# Reading mutations in a minibinder against cytochrome C2

The target is cytochrome C2 from Pseudomonadota.

Target sequence: MITRHQTTQILSKVLVANGFAFLSGLTAKDRSGGVAEQTADILAQIDDYLGMAGSDKSKIVTGNVWLKDISTFAEMNEAWEAWVDKDALPARATVEARLAREDILVEIQVQALA

Starting binder sequence: SLTPEEKIERAIIAFTFAGRLLELLKQGIDGGTISPAEAQKKIRQIENFIRRGQRKLQEAIEQLA

In silico complex, binder last:
Amino acid sequence: MITRHQTTQILSKVLVANGFAFLSGLTAKDRSGGVAEQTADILAQIDDYLGMAGSDKSKIVTGNVWLKDISTFAEMNEAWEAWVDKDALPARATVEARLAREDILVEIQVQALA
Amino acid sequence: SLTPEEKIERAIIAFTFAGRLLELLKQGIDGGTISPAEAQKKIRQIENFIRRGQRKLQEAIEQLA
């Protein structure tokens, strides 16, 4: 059985299946700031979406980070370090990618136990 | 564009992250696990998030004027 939350015309932001929460790739709602600000915006959304799935950031298994410019890795990490559960660090990959819009500096997708 | 309410939300996010970084800094000092260089980096990060929150509040105030 698959439970879905925050369904749009073409995707669900959150779904729960087989004891896992799957989130869509998320981008900042406010893109006027830099990488750290956009990352903090996304991480707050992740907290909200995991909550909808009965989960939380201590249950994250994997995270993928896509950066428009890999040289901003340290700026992304500013927000990540402030947010991450130090007792339950997820597996993480960070790569450079051309993102869907020019003002998107970072996109993050996580998978967690539910 | 963001409403004044949405800008206030973004300011709260920024202040929350500044508070978390301050907590990490305090834990590093108390535990003896943070170097002076690392402490200065966290102080700058805290200041950055505070200024970002203040800027978003100022933008919300200007939008209401």

All structures and binding effects here are model predictions, so experiments could show something different.

## Trial 1

Problem: Asn48, on the binder's second helix, only grazes target Glu78. What does Asn48His do?

Solution: It ranks worse than the starting design, which remains the running best. The variant has no reliable predicted placement, so contacts cannot explain the loss.

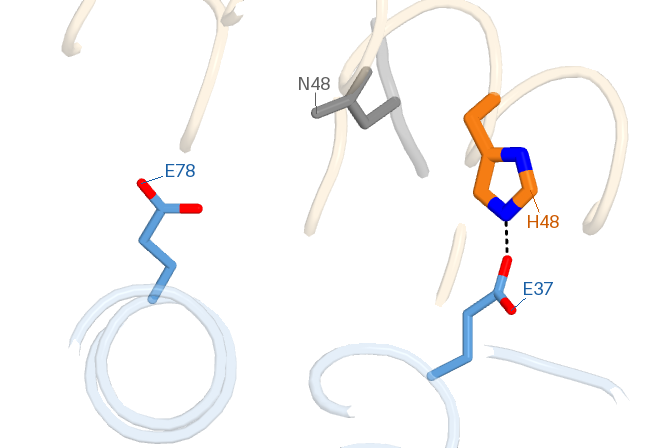
Asn48His, with the old side chain in gray, the new one in orange, and target Glu37 and Glu78 in blue. Throughout, dashed lines are the polar contacts of just the one model drawn; the discussion ignores those that don't recur across predictions.

## Trial 2

Problem: Leu21, on the binder's first helix, rests against target Ala82, while Asn48 brushes target Glu78. How do Leu21Val and Asn48Arg fare together?

Solution: Computed binding goes up sharply, and both mutations enter the running best. Arg48 forms a salt bridge with Glu78, while Val21 hardly reaches Ala82. Among other shifts, binder Arg52 gains a salt bridge with target Asp30. A long, positive side chain plausibly suits the acidic surface opposite position 48, but neither mutation is tested alone.

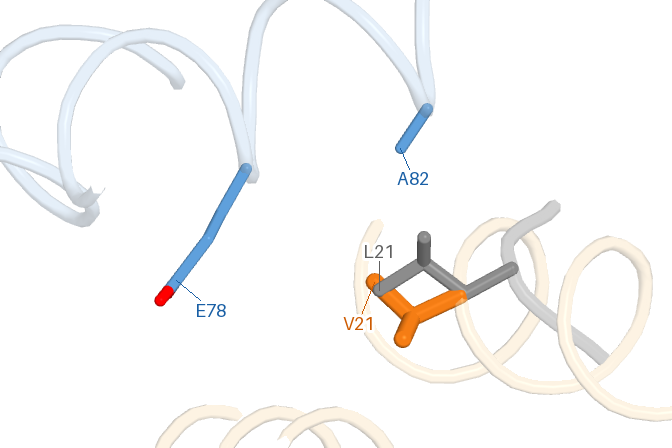
Leu21Val, shown with target Glu78 and Ala82.

## Trial 3

Problem: On the first helix, binder Arg10 touches target Lys29 and Asp30 and forms a salt bridge with Asp41. Binder Phe17 sits among target Ala40, Leu43, Ala79 and Trp83. What follows from Arg10Tyr with Phe17Met?

Solution: The pair ranks far worse and is dropped. No dependable complex is predicted. Losing the salt bridge, the ring in the nonpolar patch, or both could be responsible.

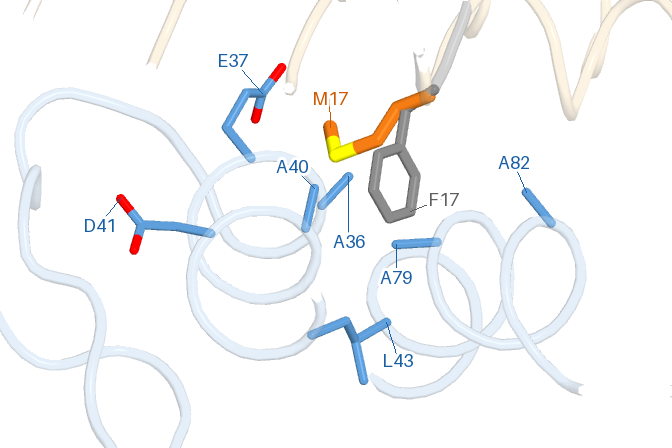
Phe17Met, overlaid on the earlier design's pose, with target residues including Ala40, Leu43, Ala79 and Ala82.

## Trial 4

Problem: Leu2, in the loop at the binder's N terminus, leans on target Asp30. How does Leu2Tyr compare?

Solution: The variant is predicted to bind far worse, so Leu2 stays. Its position on the target is uncertain. The larger, stiffer side chain may fit poorly here, though there are no contacts to confirm this.

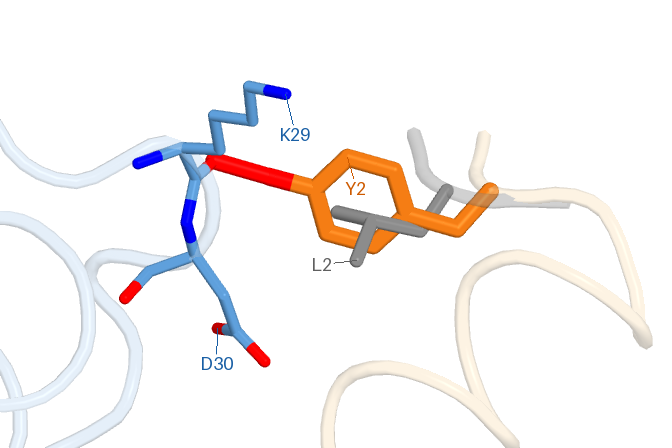
Leu2Tyr beside target Lys29 and Asp30.

## Trial 5

Problem: Arg20, on the binder's first helix, lies against target Ala82 and Trp83, near the like charge of target Lys57. What happens with Arg20Asp?

Solution: Computed binding goes down steeply, and the running best keeps Arg20. The variant cannot be placed with confidence. Although a negative charge might attract Lys57, aspartate is probably too short and polar to replace arginine's packing.

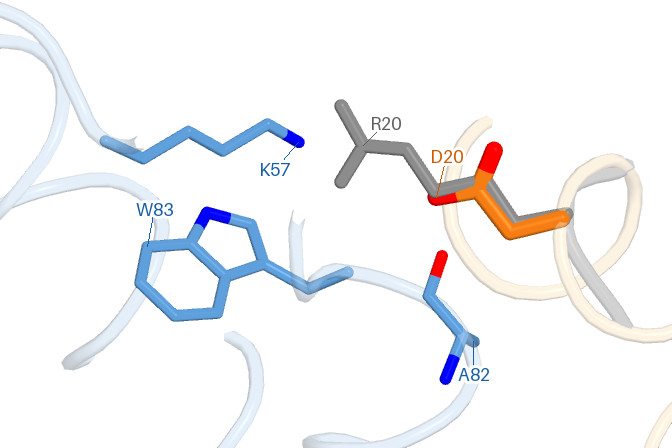
Arg20Asp, overlaid on the earlier design's pose, with target Lys57, Ala82 and Trp83.

## Trial 6

Problem: Gln45, on the binder's second helix, lies against target Glu78. What is the effect of Gln45Leu?

Solution: It ranks far better and becomes the running best. Leu45 still touches Glu78, while binder Arg48 trades its salt bridge with Glu78 for bridges with target Glu37 and Glu75. Binder Arg52 adds a hydrogen bond to the backbone of target Asp30. Leucine may sit well on the nonpolar stem of Glu78 and let neighboring charges pair more favorably.

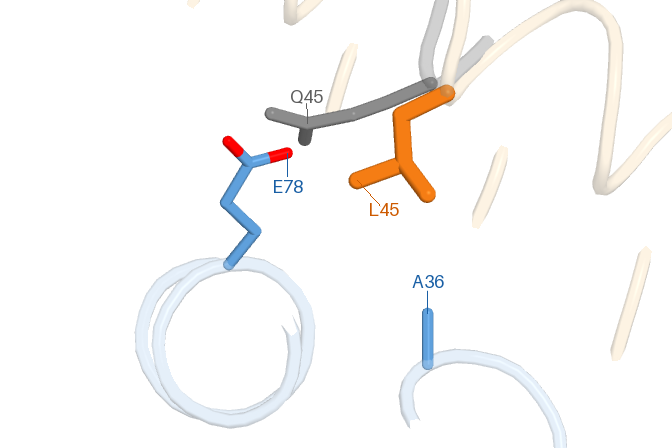
Gln45Leu with target Ala36 and Glu78.

## Trial 7

Problem: Binder Arg10 pairs with target Asp41 and touches Asp30 and the positively charged Lys29. How does Arg10Lys fare?

Solution: The mutation is predicted to be deleterious and is not kept. Lys10 retains the Asp41 salt bridge and the Asp30 contact but no longer meets Lys29. The lost packing may outweigh any relief from repulsion, though the contacts do not settle the cause.

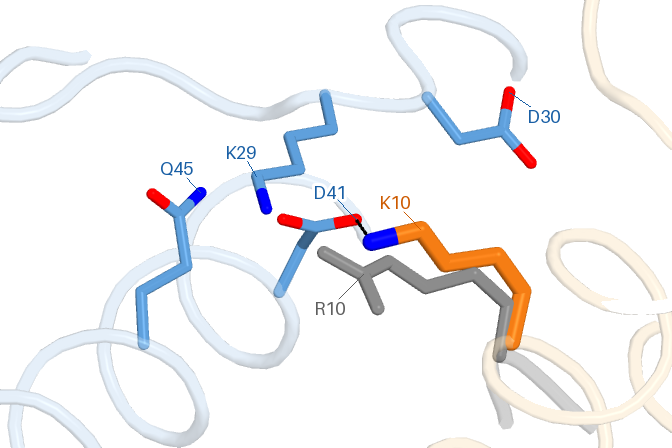
Arg10Lys among target Lys29, Asp30, Asp41 and Gln45.

## Trial 8

Problem: Binder Arg20 touches target Ala82 and Trp83, and one helical turn later, Leu24 covers target Glu81 and Ala82. What do Arg20Ala and Leu24His do together?

Solution: Computed binding goes down, leaving the running best unchanged. Ala20 reaches only Ala82. His24 keeps Glu81, loses Ala82 and hydrogen bonds to target Lys86. Reduced packing may cost more than the new bond returns, but the loss cannot be assigned to either mutation.

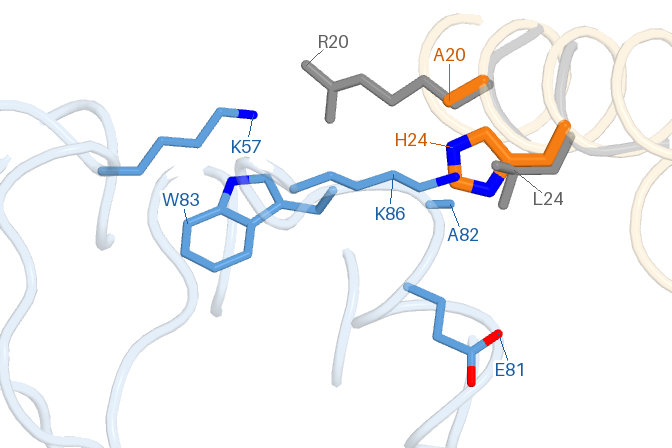
Arg20Ala and Leu24His with target Lys57, Glu81, Ala82, Trp83 and Lys86.

## Trial 9

Problem: Binder Leu45 rests on target Glu78. What does Leu45Lys do at this spot?

Solution: It ranks far worse, and Leu45 is retained. No trustworthy binding arrangement emerges. Lysine may give up leucine's compact packing without establishing useful salt bridges, despite the glutamates nearby.

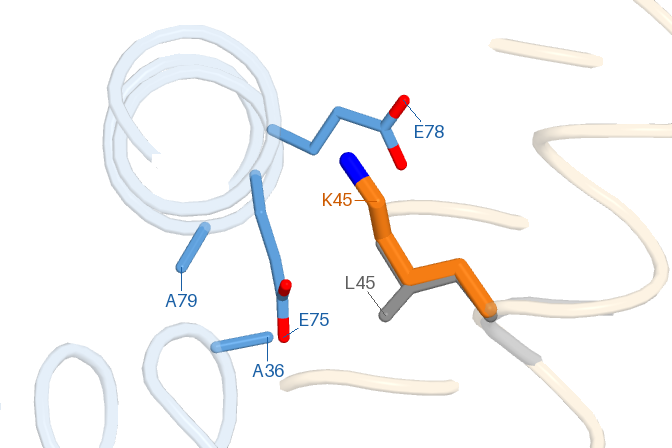
Leu45Lys, overlaid on the earlier design's pose, with target Ala36, Glu75, Glu78 and Ala79.

## Trial 10

Problem: Arg52, on the binder's second helix, forms a salt bridge with target Asp30, hydrogen bonds to Asp30 and Ser32, and touches Glu37. How does Arg52Phe compare?

Solution: The variant is predicted to bind better and takes over as the running best. Phe52 gives up the polar bonds and lies against target Gly33 and Glu37. Glycine leaves the backbone accessible, which may suit a flat ring. Arginine's bonds may also have been worth little, since water competes for exposed polar groups.

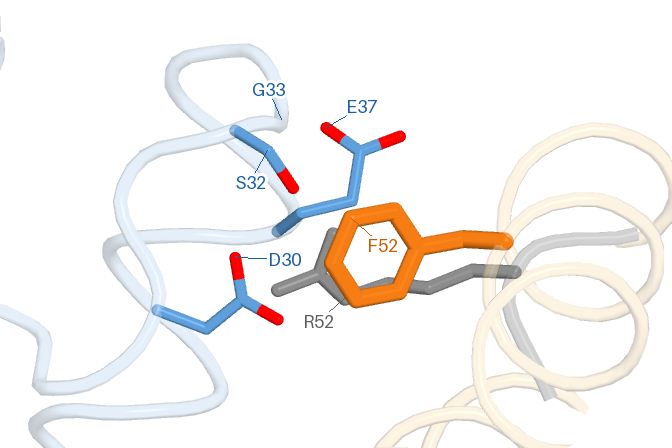
Arg52Phe with target Asp30, Ser32, Gly33 and Glu37.

## Trial 11

Problem: Ser35, in the loop between the binder's helices, makes no lasting contact with the target. What comes of Ser35Thr?

Solution: Computed binding is about the same, and Ser35 stays. Threonine does not engage the target either, which probably explains the result.

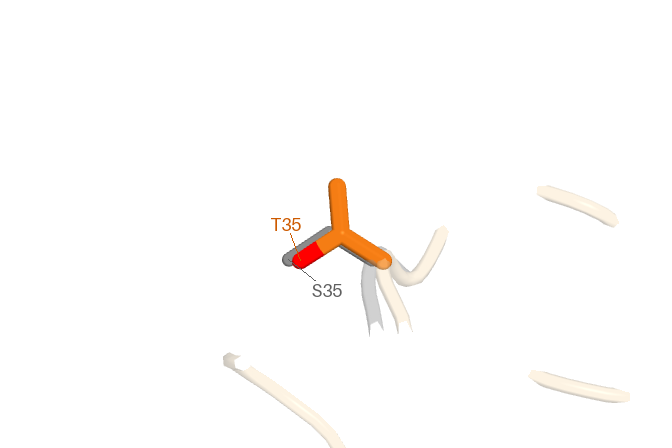
Ser35Thr, with no target residue near enough to draw.

## Trial 12

Problem: Phe49, on the binder's second helix, covers target Ala36, Glu37 and Ala40. How does Phe49Gln rank?

Solution: It ranks about level with the running best and is not adopted. Gln49 touches Glu37 and hydrogen bonds to it. Binder Phe17 shifts from target Leu43 and Trp83 toward Ala36, Glu78 and Ala82. The new bond and this repacking may offset the missing ring.

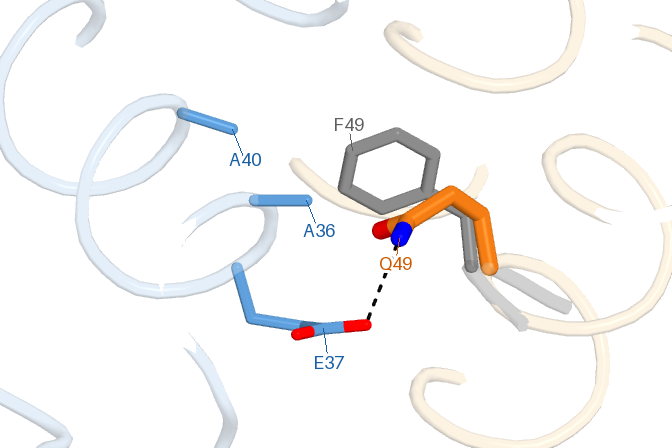
Phe49Gln facing target Ala36, Glu37 and Ala40.

## Trial 13

Problem: With binder Phe49 still against target Ala36, Glu37 and Ala40, what does Phe49Tyr do?

Solution: The mutation is predicted to be neutral, so Phe49 remains. Tyr49 keeps the alanine contacts and hydrogen bonds to the Ala36 backbone, while binder Arg48 takes up packing against Glu37. The added bond may merely repay the cost of taking the hydroxyl out of water.

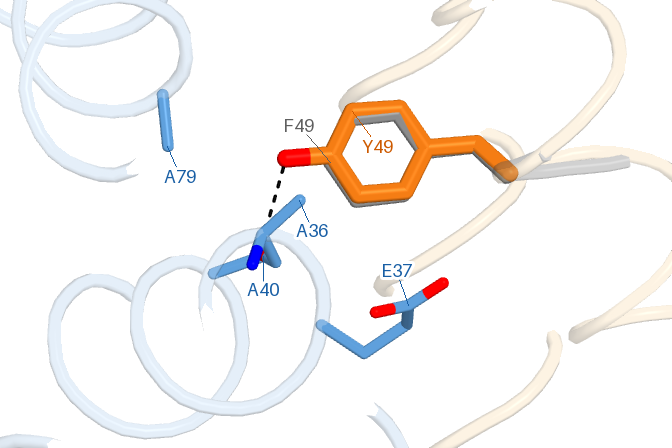
Phe49Tyr with target Ala36, Glu37, Ala40 and Ala79.

## Trial 14

Problem: Binder Phe17 occupies the patch formed by target Ala40, Leu43, Ala79 and Trp83. What is the effect of Phe17Ile?

Solution: Computed binding goes down, and Phe17 is kept. Ile17 touches target Ala40, Ala79 and Ala82 but misses Leu43 and Trp83, suggesting that the shorter, branched side chain cannot reach as deeply. Binder Glu38 also comes near target Glu78, which may add repulsion.

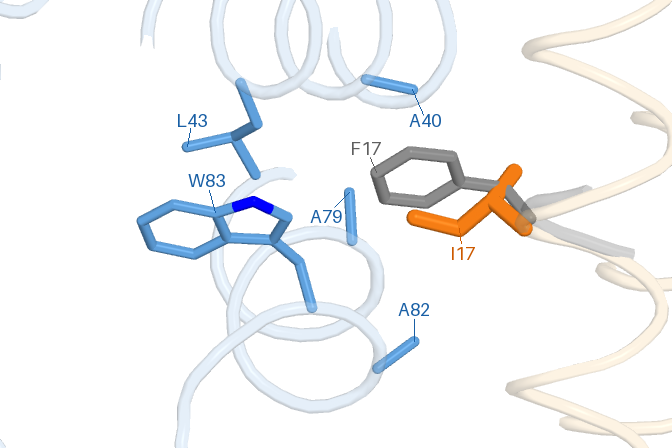
Phe17Ile among target Ala40, Leu43, Ala79, Ala82 and Trp83.

## Trial 15

Problem: In the running best, binder Arg20 touches target Ala82 and sits near Lys57. How does Arg20Phe fare?

Solution: It ranks worse and is set aside. Phe20 contacts target Ala82 and Trp83, but binder Lys42 loses its salt bridge with target Glu78. The ring may shift the binder enough that local packing comes at a cost elsewhere.

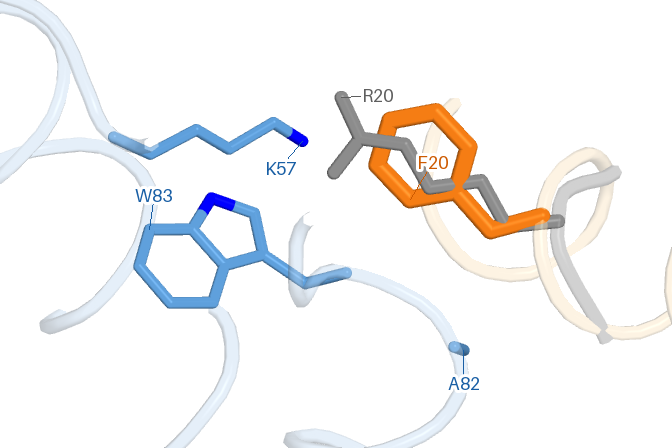
Arg20Phe beside target Lys57, Ala82 and Trp83.

## Trial 16

Problem: Gln27, late in the binder's first helix, has no persistent partner on the target. What happens with Gln27Lys?

Solution: The ranking hardly moves, and Gln27 stays. Lys27 also finds no steady partner, so its charge probably remains in water.

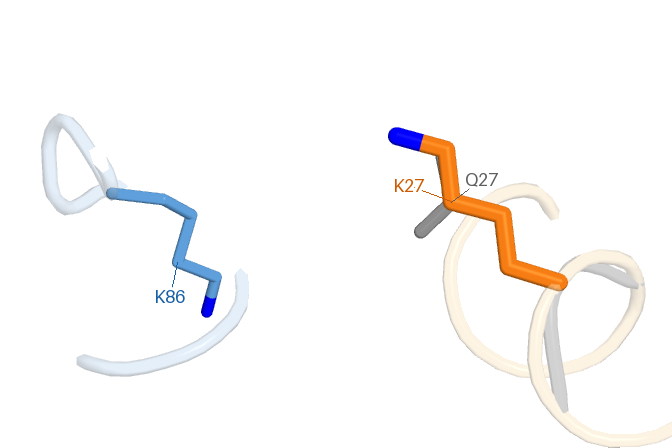
Gln27Lys, shown with target Lys86.

## Trial 17

Problem: Binder Gln27 is still free of steady target contacts. What does the negative charge of Gln27Glu do?

Solution: The variant is predicted to bind about as well as the running best and is not carried forward. Glu27 forms no lasting salt bridge with target Lys86, suggesting that this position lies outside the working interface.

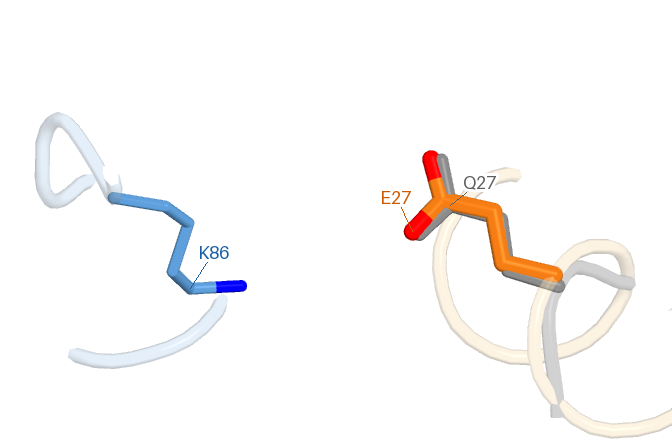
Gln27Glu, shown with target Lys86.

## Trial 18

Problem: Binder Leu24 lies on target Glu81 and Ala82, and binder Leu45 on target Glu78. What results from Leu24Gln with Leu45Arg?

Solution: Together they are predicted to be neutral, and both leucines stay. Gln24 touches Ala82 and hydrogen bonds to the Glu81 backbone. Arg45 lies along target Ala36, Glu75 and Glu78 and forms salt bridges with Glu37, Glu75 and Glu78. However, binder Lys42 and Arg48 lose their bridges to those same glutamates. Arg45 seems to take over existing partners, though its effect cannot be separated from that of Gln24.

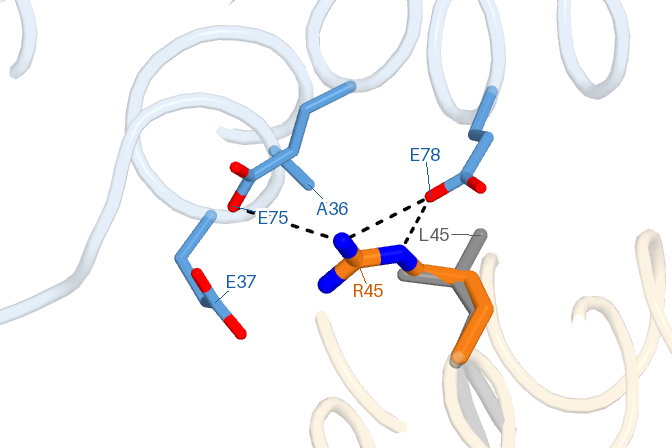
Leu45Arg with target Ala36, Glu37, Glu75 and Glu78.

## Trial 19

Problem: Binder Arg10 bridges to target Asp41 and touches Asp30 and the like-charged Lys29. How does Arg10Ser compare?

Solution: Computed binding is essentially unchanged, and Arg10 is retained. Ser10 loses the Asp41 bridge but hydrogen bonds to Asp30. Binder Glu9 now pairs with target Lys29, and binder Ile13 touches Asp41, while binder Leu2 leaves Lys29 and binder Lys42 loses its bridge to target Glu78. These exchanges may balance, with a small side chain permitting a rearrangement that lysine does not.

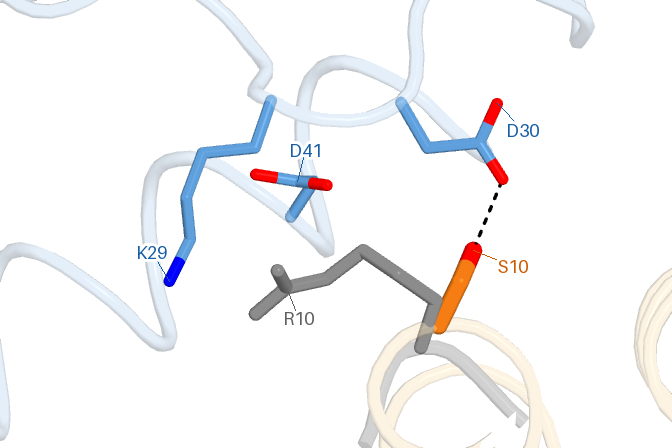
Arg10Ser with target Lys29, Asp30 and Asp41.

## The overall best design

The best design comes from trial 10 and carries Leu21Val, Gln45Leu, Asn48Arg and Arg52Phe. It ranks far better than the start, and its interface is predicted with confidence.

Final binder sequence: SLTPEEKIERAIIAFTFAGRVLELLKQGIDGGTISPAEAQKKIRLIERFIRFGQRKLQEAIEQLA

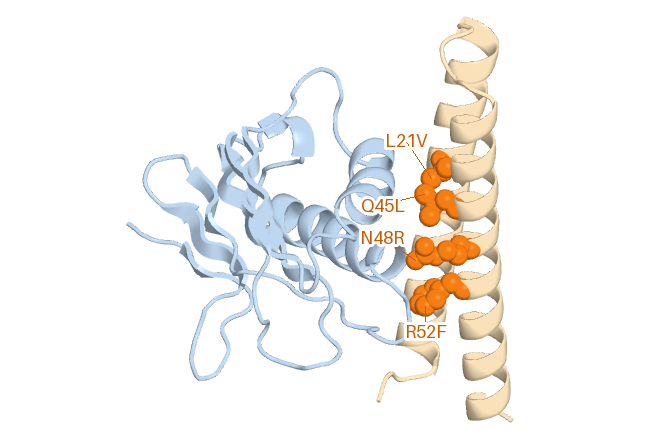
The whole final complex, with the target in pale blue, the binder in pale orange, and side chains that differ from the start as orange spheres.

## What this target wants from a binder

The predictions favor a nonpolar center bordered by positive charges. On the first helix, binder Phe17 reaches target Leu43 and Trp83 between alanines, and its ring is preferred to isoleucine. Binder Ile13 and Leu24 extend the packing on either side. On the second helix, leucine is favored at position 45 against target Glu78, and phenylalanine at 52 against target Gly33 and Glu37. Even beside acidic residues, then, a nonpolar side chain can rank better than a polar one.

Around this center, binder Lys42 pairs with target Glu78 and Glu81, binder Arg48 with target Glu37 and Glu75, and binder Lys56 with target Asp30. The predicted gain that comes with Arg48 is seen only together with Val21. Arginine is also the best residue tried at binder position 20, despite target Lys57 nearby. There is more freedom at binder position 49, where phenylalanine, tyrosine and glutamine rank alike, and at 10, where serine matches arginine. The mutations tried at 27 and 35 make little difference.

The predictions argue most strongly against tyrosine at binder position 2, aspartate at 20, lysine at 45, and Tyr10 combined with Met17. They also disfavor Lys10, Ile17, Phe20, His48, and Ala20 combined with His24. Overall, they favor preserving the central packing and judging each new polar bond against the contacts it displaces.